The binder covered a largely helical face of the target, a bacterial DUF1465 family protein, where exposed leucine, isoleucine and methionine side chains lay among polar groups, with a loop along one edge. The starting design, a 63-residue minibinder, laid two helices across this face.

Target sequence: MDENDPLGRGNTALIRGKLVESLYAESMLLADEARDYFETHPERAPGEIDAITRIGMSCEWLKTTTRLMHVIAWLLTQRAVNVGELTEAQAKLHDRMLGEAIPSDPAVCRSLPDEARLLIAASEQLFARALRLQDALASPRPVGQGPARALIERVQAMVG

Starting binder: MDLKEYEENLKEIRKSAKKLKKQIKEIFPHNGSDPVKKAMKLLDPFNKQVKAFEKLLKKLMKQ

Folding the sequences together gives this model.
Amino acid sequence: MDENDPLGRGNTALIRGKLVESLYAESMLLADEARDYFETHPERAPGEIDAITRIGMSCEWLKTTTRLMHVIAWLLTQRAVNVGELTEAQAKLHDRMLGEAIPSDPAVCRSLPDEARLLIAASEQLFARALRLQDALASPRPVGQGPARALIERVQAMVG
Amino acid sequence: MDLKEYEENLKEIRKSAKKLKKQIKEIFPHNGSDPVKKAMKLLDPFNKQVKAFEKLLKKLMKQ
Repeated sequence: MDENDPLGRGNTALIRGKLVESLYAESMLLADEARDYFETHPERAPGEIDAITRIGMSCEWLKTTTRLMHVIAWLLTQRAVNVGELTEAQAKLHDRMLGEAIPSDPAVCRSLPDEARLLIAASEQLFARALRLQDALASPRPVGQGPARALIERVQAMVG
Repeated sequence: MDLKEYEENLKEIRKSAKKLKKQIKEIFPHNGSDPVKKAMKLLDPFNKQVKAFEKLLKKLMKQ
């Protein structure tokens, strides 16, 4: 019985398209929010925080923007596959994989306003979601590890 | 974080920016698609902020 390929591939392709588009929309919105925040708050730094805190905030903002840009660049590659502008093989080349992100510095983040910390944390969560999606798309894991396989394993455990 | 660590972060951020620019350009030889244009526009303020960060860092290292 070949249940894995027709149902799983169709379902996986539909889910992939929806996940890619949803994550892209979230990434662009967060990038806009982060840009708006940091562009409208540089005037606060001279009157509200010292130079050491200002450079830490600036660094964390650059890391956040880089993190989001890596996600967006990777998602644009996936969207290009979906519309036939790239093949799946082209999208799996090393230089088109999700880029490496520089981690946030927790000590610096603790000294930042709540809104800045929330934006930084959201960017890290988004990057982690993109990484999990990339791993899922690259995984050789068969679709048959879905509900049907779980049921078979339950039946086998009951007999033993 | 000391100022030397910020200098190292700046180097890594510049490496990322260079890679990102290349990645996005290679996706769209057409340059005309709306999602690609939006992504390229994020690089403009990013480059400005990198320069501002470098200027602040150099000032602090001179003191």

All structures were computed, and changes in binding reflect how a prediction model scored each variant's interface, with nothing measured. Each trial made one mutation in the current lead, initially the starting design, and was compared with it. Mutated residues belong to the binder, and their contact partners to the target.

## Trial 1: Ala17 to Gln

Ala17, in the first helix, had no steady contact with the target. With Gln there, the design ranked worse. The new side chain hydrogen-bonded to Thr66 and touched Met69, but its bulk may have kept the helix from seating closely. Ala stayed.

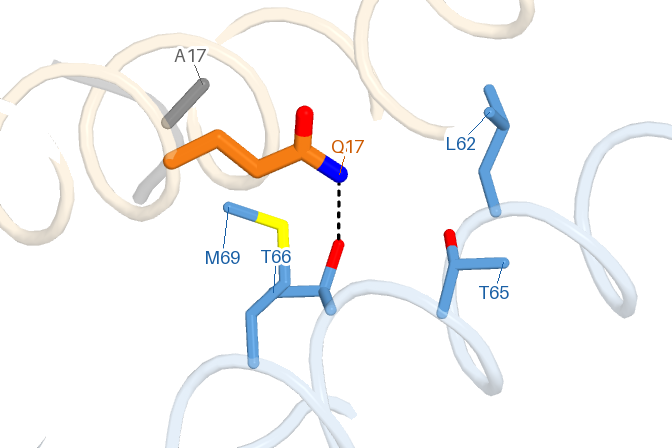
Ala17 to Gln near Thr66 and Met69, with the old side chain gray, the new one orange and target residues blue. Only one of the repeated predictions is pictured each time, with dashes for its possible hydrogen bonds; the text counts only contacts that most of the models share.

## Trial 2: Gln49 to Arg

Gln49, in the second helix, rested against Trp61. Changing it to Arg left the ranking about the same. Arg kept that contact and formed a salt bridge with Glu43. Exposed ion pairs often yield little because water already satisfies both partners, which may be why this one earned no place in the lead.

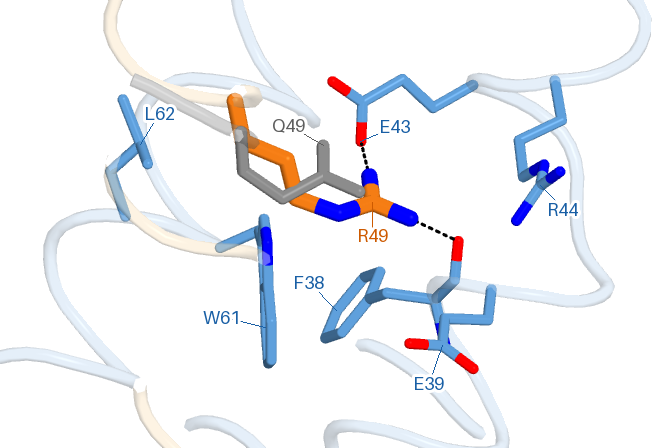
Gln49 to Arg, with the target's Glu43 and Trp61.

## Trial 3: Gln23 to Glu

From the first helix, Gln23 hydrogen-bonded to the backbone of Asp95 and Met97 in the target's loop. The Glu variant was about as likely to bind, by the model, and was set aside. Glu hydrogen-bonded to His94 instead and lay against Met97, apparently trading one polar arrangement for an equivalent one.

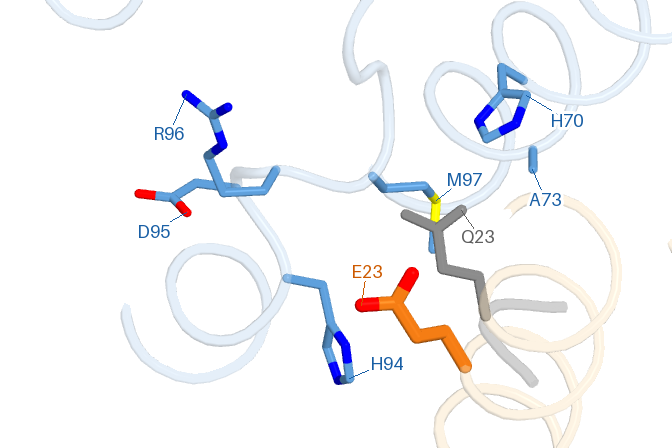
Gln23 to Glu beside the target's His94, Asp95 and Met97.

## Trial 4: Leu43 to Phe

Leu43, in the second helix, touched Met69. Phe proved superior by the score, and this variant became the current lead. The ring retained Met69 and also reached Ala31, Thr65, Leu68 and Ile72. It probably filled a mostly hydrophobic hollow between target helices that Leu had only partly occupied.

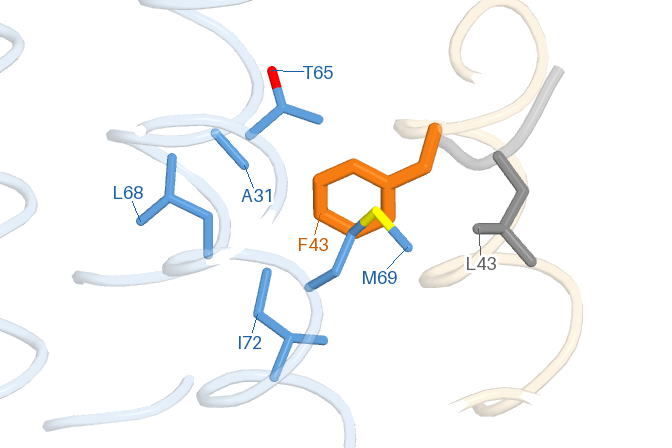
Leu43 to Phe among the target's Ala31, Thr65, Leu68, Met69 and Ile72.

## Trial 5: Phe28 to Tyr

Phe28, in the loop between the binder's helices, lay against Leu76, Ala80 and Leu86. The model judged the Tyr variant less likely to bind. Tyr had no steady target contact, and the binder's Ser16 lost its hydrogen bond to His70. The added hydroxyl may have been costly to bury on this nonpolar patch, favoring a different pose. Phe was retained.

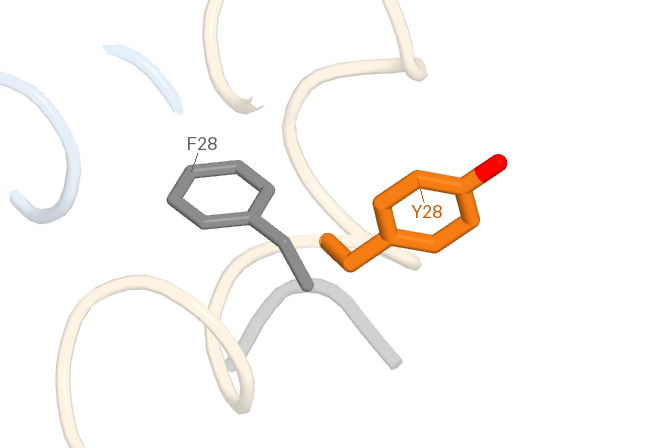
Phe28 to Tyr, with the old binder laid onto the new pose and no target residue close enough to draw.

## Trial 6: Glu12 to Gln

Glu12, in the first helix, leaned on Ile102 of the target's loop. Gln made no appreciable difference to the score, so the lead stood. It touched the same residue, suggesting that the contact depended on the side chain's carbon stem more than its charge.

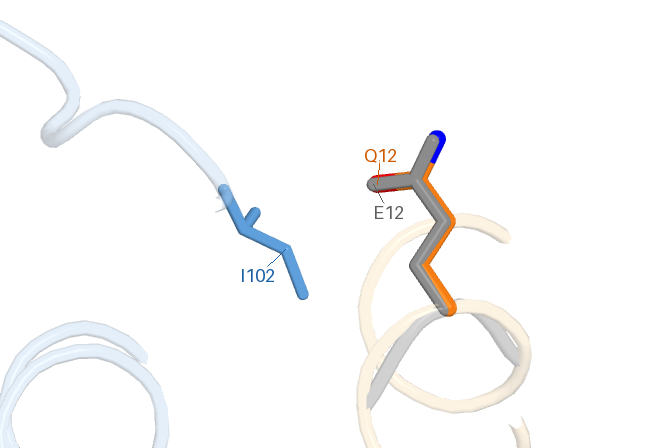
Glu12 to Gln next to the target's Ile102.

## Trial 7: Leu20 to Ala

Leu20 projected from the first helix onto Met69, His70 and Ala73. Shortening it to Ala gave a design that ranked better and took over as the current lead, with Phe43 still in place. Ala kept Met69 and His70, while the binder's Ala17 and Lys21 now reached Met69, and its Ile13 reached Lys63. Leu had probably propped the helix away from the target. The closer fit seems to have outweighed contacts lost between the binder's Gln23 and Glu26 and the target's loop.

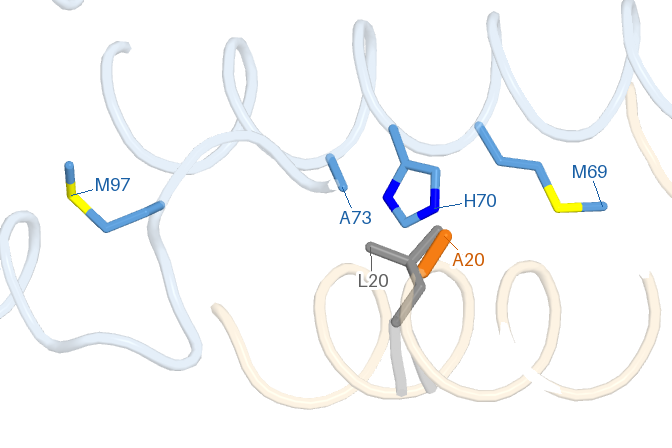
Leu20 to Ala facing the target's Met69, His70 and Ala73.

## Trial 8: Lys21 to Ile

Lys21, in the first helix, now lay against Met69. The Ile variant ranked level with the current lead and was not kept. Ile made the same contact, so the hydrocarbon portion of Lys was probably already supplying what this spot could use.

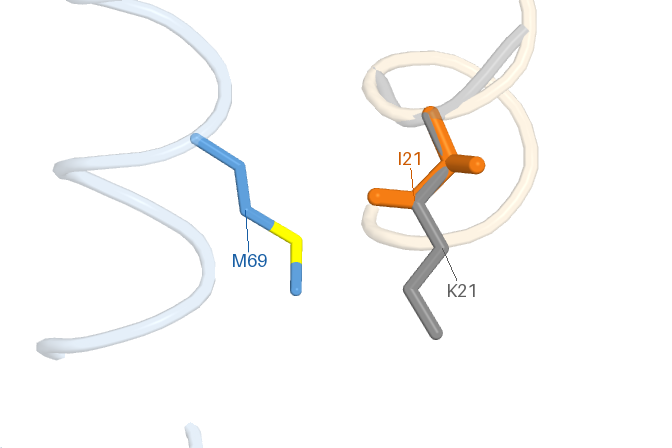
Lys21 to Ile alongside the target's Met69.

## Trial 9: Ile13 to Gln

Ile13, in the first helix, sat among Leu62, Lys63 and Ile102. By the score, Gln was inferior, and Ile remained. Gln preserved those contacts and added a hydrogen bond to Thr66, but the binder's Val50 lost touch with Leu62. A flexible, polar side chain may have fitted this largely nonpolar site less well than a compact, branched one.

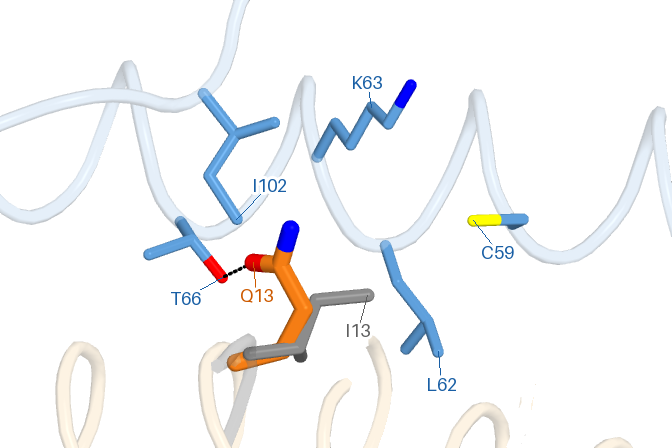
Ile13 to Gln, with the target's Leu62, Lys63, Thr66 and Ile102.

## Trial 10: Glu26 to Asp

Glu26, at the end of the first helix, made a backbone hydrogen bond with Arg96. With Asp, binding was about equally likely by the model, and the lead was unchanged. The bond survived, as might be expected of one made through the main chain.

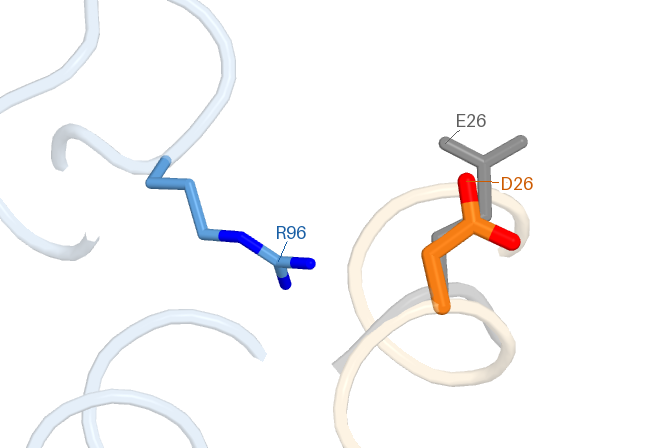
Glu26 to Asp near the target's Arg96.

## Trial 11: Ile24 to Val

Ile24, late in the first helix, covered Ala73 and Leu76. Val ranked worse and was dropped. It reached both residues, but the binder's Phe28 lost Ala80 and its Phe43 lost Ala31. Removing a single carbon may have loosened the hydrophobic cluster at this end of the interface.

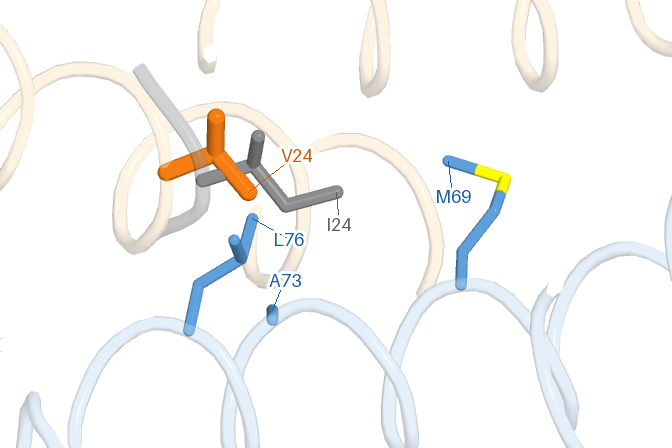
Ile24 to Val against the target's Ala73 and Leu76.

## Trial 12: His30 to Ile

His30, in the binder's connecting loop, had no consistent partner on the target. The score was much the same with Ile, so His stayed. Ile found no steady contact either, presumably leaving its hydrophobic surface unused.

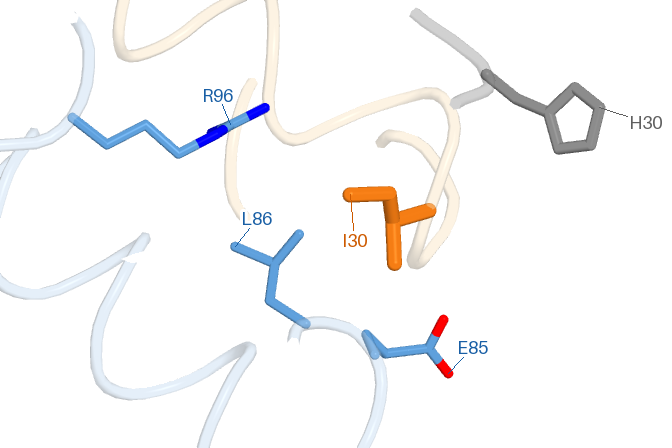
His30 to Ile, with the old binder laid onto the new pose and the target's Glu85, Leu86 and Arg96 drawn.

## Trial 13: Ile13 to Leu

Ile13, lodged against Leu62, Lys63 and Ile102, was next exchanged for its isomer. The Leu variant was less likely to bind, by the model, and was discarded. Leu kept these partners and added Thr66, yet the binder's Val50 again lost Leu62. Since Leu is as hydrophobic as Ile, polarity alone could not explain both results here. Leu and Gln both lack Ile's branch next to the backbone, which suggests that shape mattered.

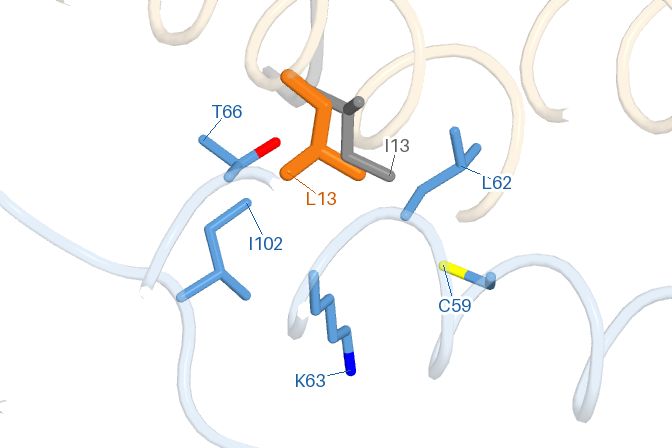
Ile13 to Leu, with the target's Leu62, Lys63, Thr66 and Ile102.

## Trial 14: Leu10 to Val

Leu10, in the first helix, made no lasting contact with the target. Val ranked about equally and was not adopted. It too stayed clear of the target, which probably explains the tolerance.

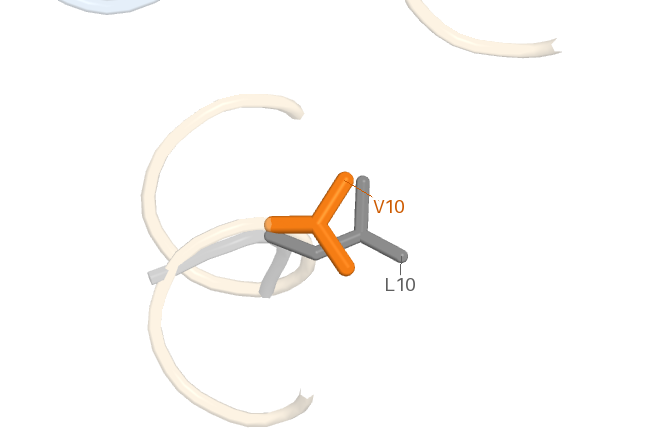
Leu10 to Val, with no target residue near enough to draw.

## Trial 15: Leu60 to Glu

Near the end of the second helix, Leu60 touched Ala51 and Ile55. Glu was comparable by the score, leaving the lead as it was. Both contacts persisted. At this edge of the interface, Glu could plausibly pack with its stem while keeping its charge in water.

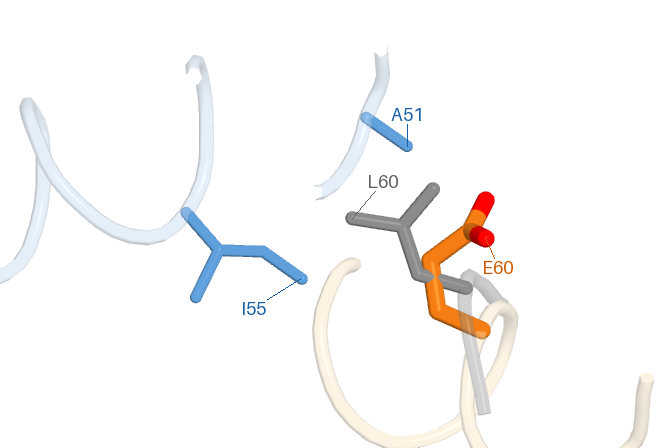
Leu60 to Glu beside the target's Ala51 and Ile55.

## Trial 16: Leu56 to Glu

One helical turn earlier, Leu56 rested on Arg54 and Ile55. The model found the Glu variant about as likely to bind, and Leu stayed. Glu formed a salt bridge with Arg54 and still touched Ile55, so the ion pair may simply have compensated for reduced hydrophobic packing.

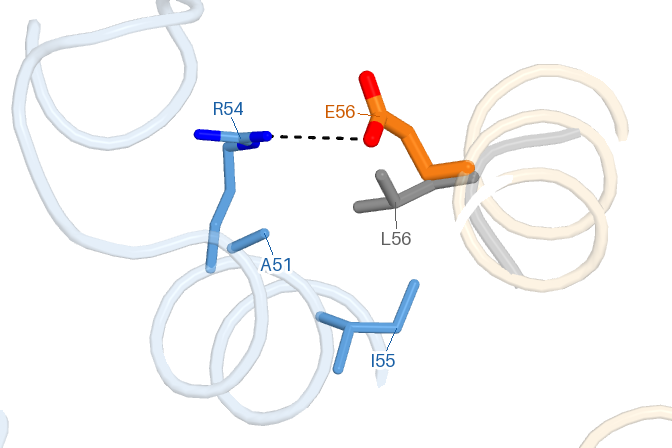
Leu56 to Glu near the target's Ala51, Arg54 and Ile55.

## Trial 17: Gln49 to Ala

In the current lead, Gln49 lay against Phe38. Trimming it to Ala hardly moved the ranking, and the mutation was not kept. Ala only grazed Trp61 and Leu62. Together with the earlier Arg result, this suggested that the side chain here contributed little.

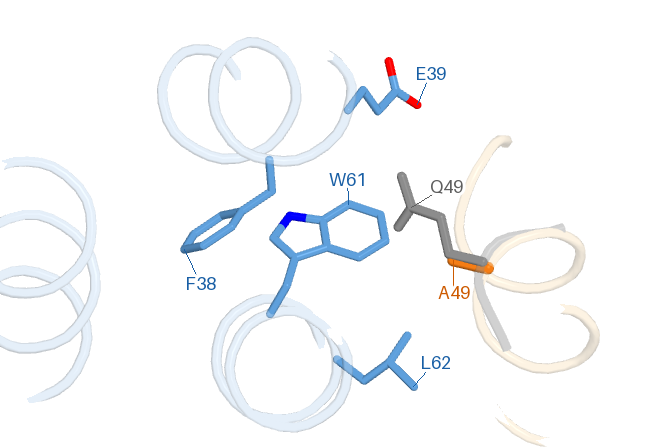
Gln49 to Ala, with the target's Phe38, Trp61 and Leu62.

## What the target wants

The best design carried Leu43 to Phe and Leu20 to Ala. It ranked better than the start, and its interface was predicted with confidence.

Final binder: MDLKEYEENLKEIRKSAKKAKKQIKEIFPHNGSDPVKKAMKLFDPFNKQVKAFEKLLKKLMKQ

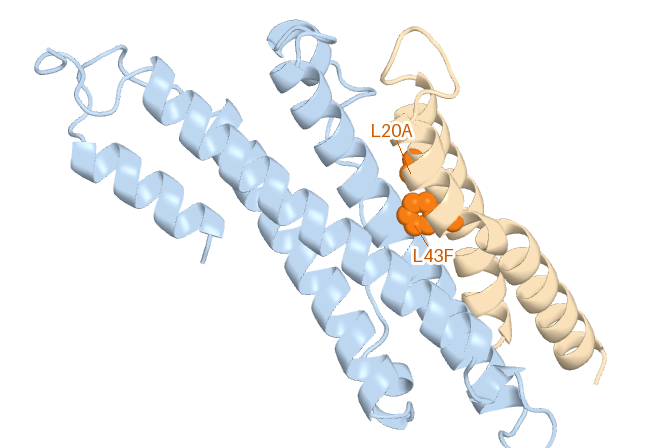
The final complex, with the target pale blue, the binder pale orange and the side chains changed from the start as orange spheres.

The predictions favored close hydrophobic fit around the target's Met69. On the binder, that meant an aromatic ring at position 43 to fill the neighboring hollow, and small side chains at 17 and 20, probably so the first helix could sit close. They also favored Ile at 13 against Leu62 and Ile102, Ile at 24 against Ala73 and Leu76, and Phe at 28 near Ala80.

The binder's Tyr6, Phe46, Val50, Phe53 and Leu57 covered the nonpolar strip from the target's Ile55 to Met69, and its Ser16 hydrogen-bonded to His70, though none of these was mutated. Binder positions 10, 12, 21, 23, 26, 30, 49, 56 and 60 tolerated the substitutions tried, and new salt bridges brought no clear predicted gain.

The predictions argued against bulk at binder positions 17 and 20, a hydroxyl on the ring at 28, and even conservative reshaping at 13 or 24. They also gave no support to reaching for a hydrogen bond with the target's Thr66 at the expense of fit.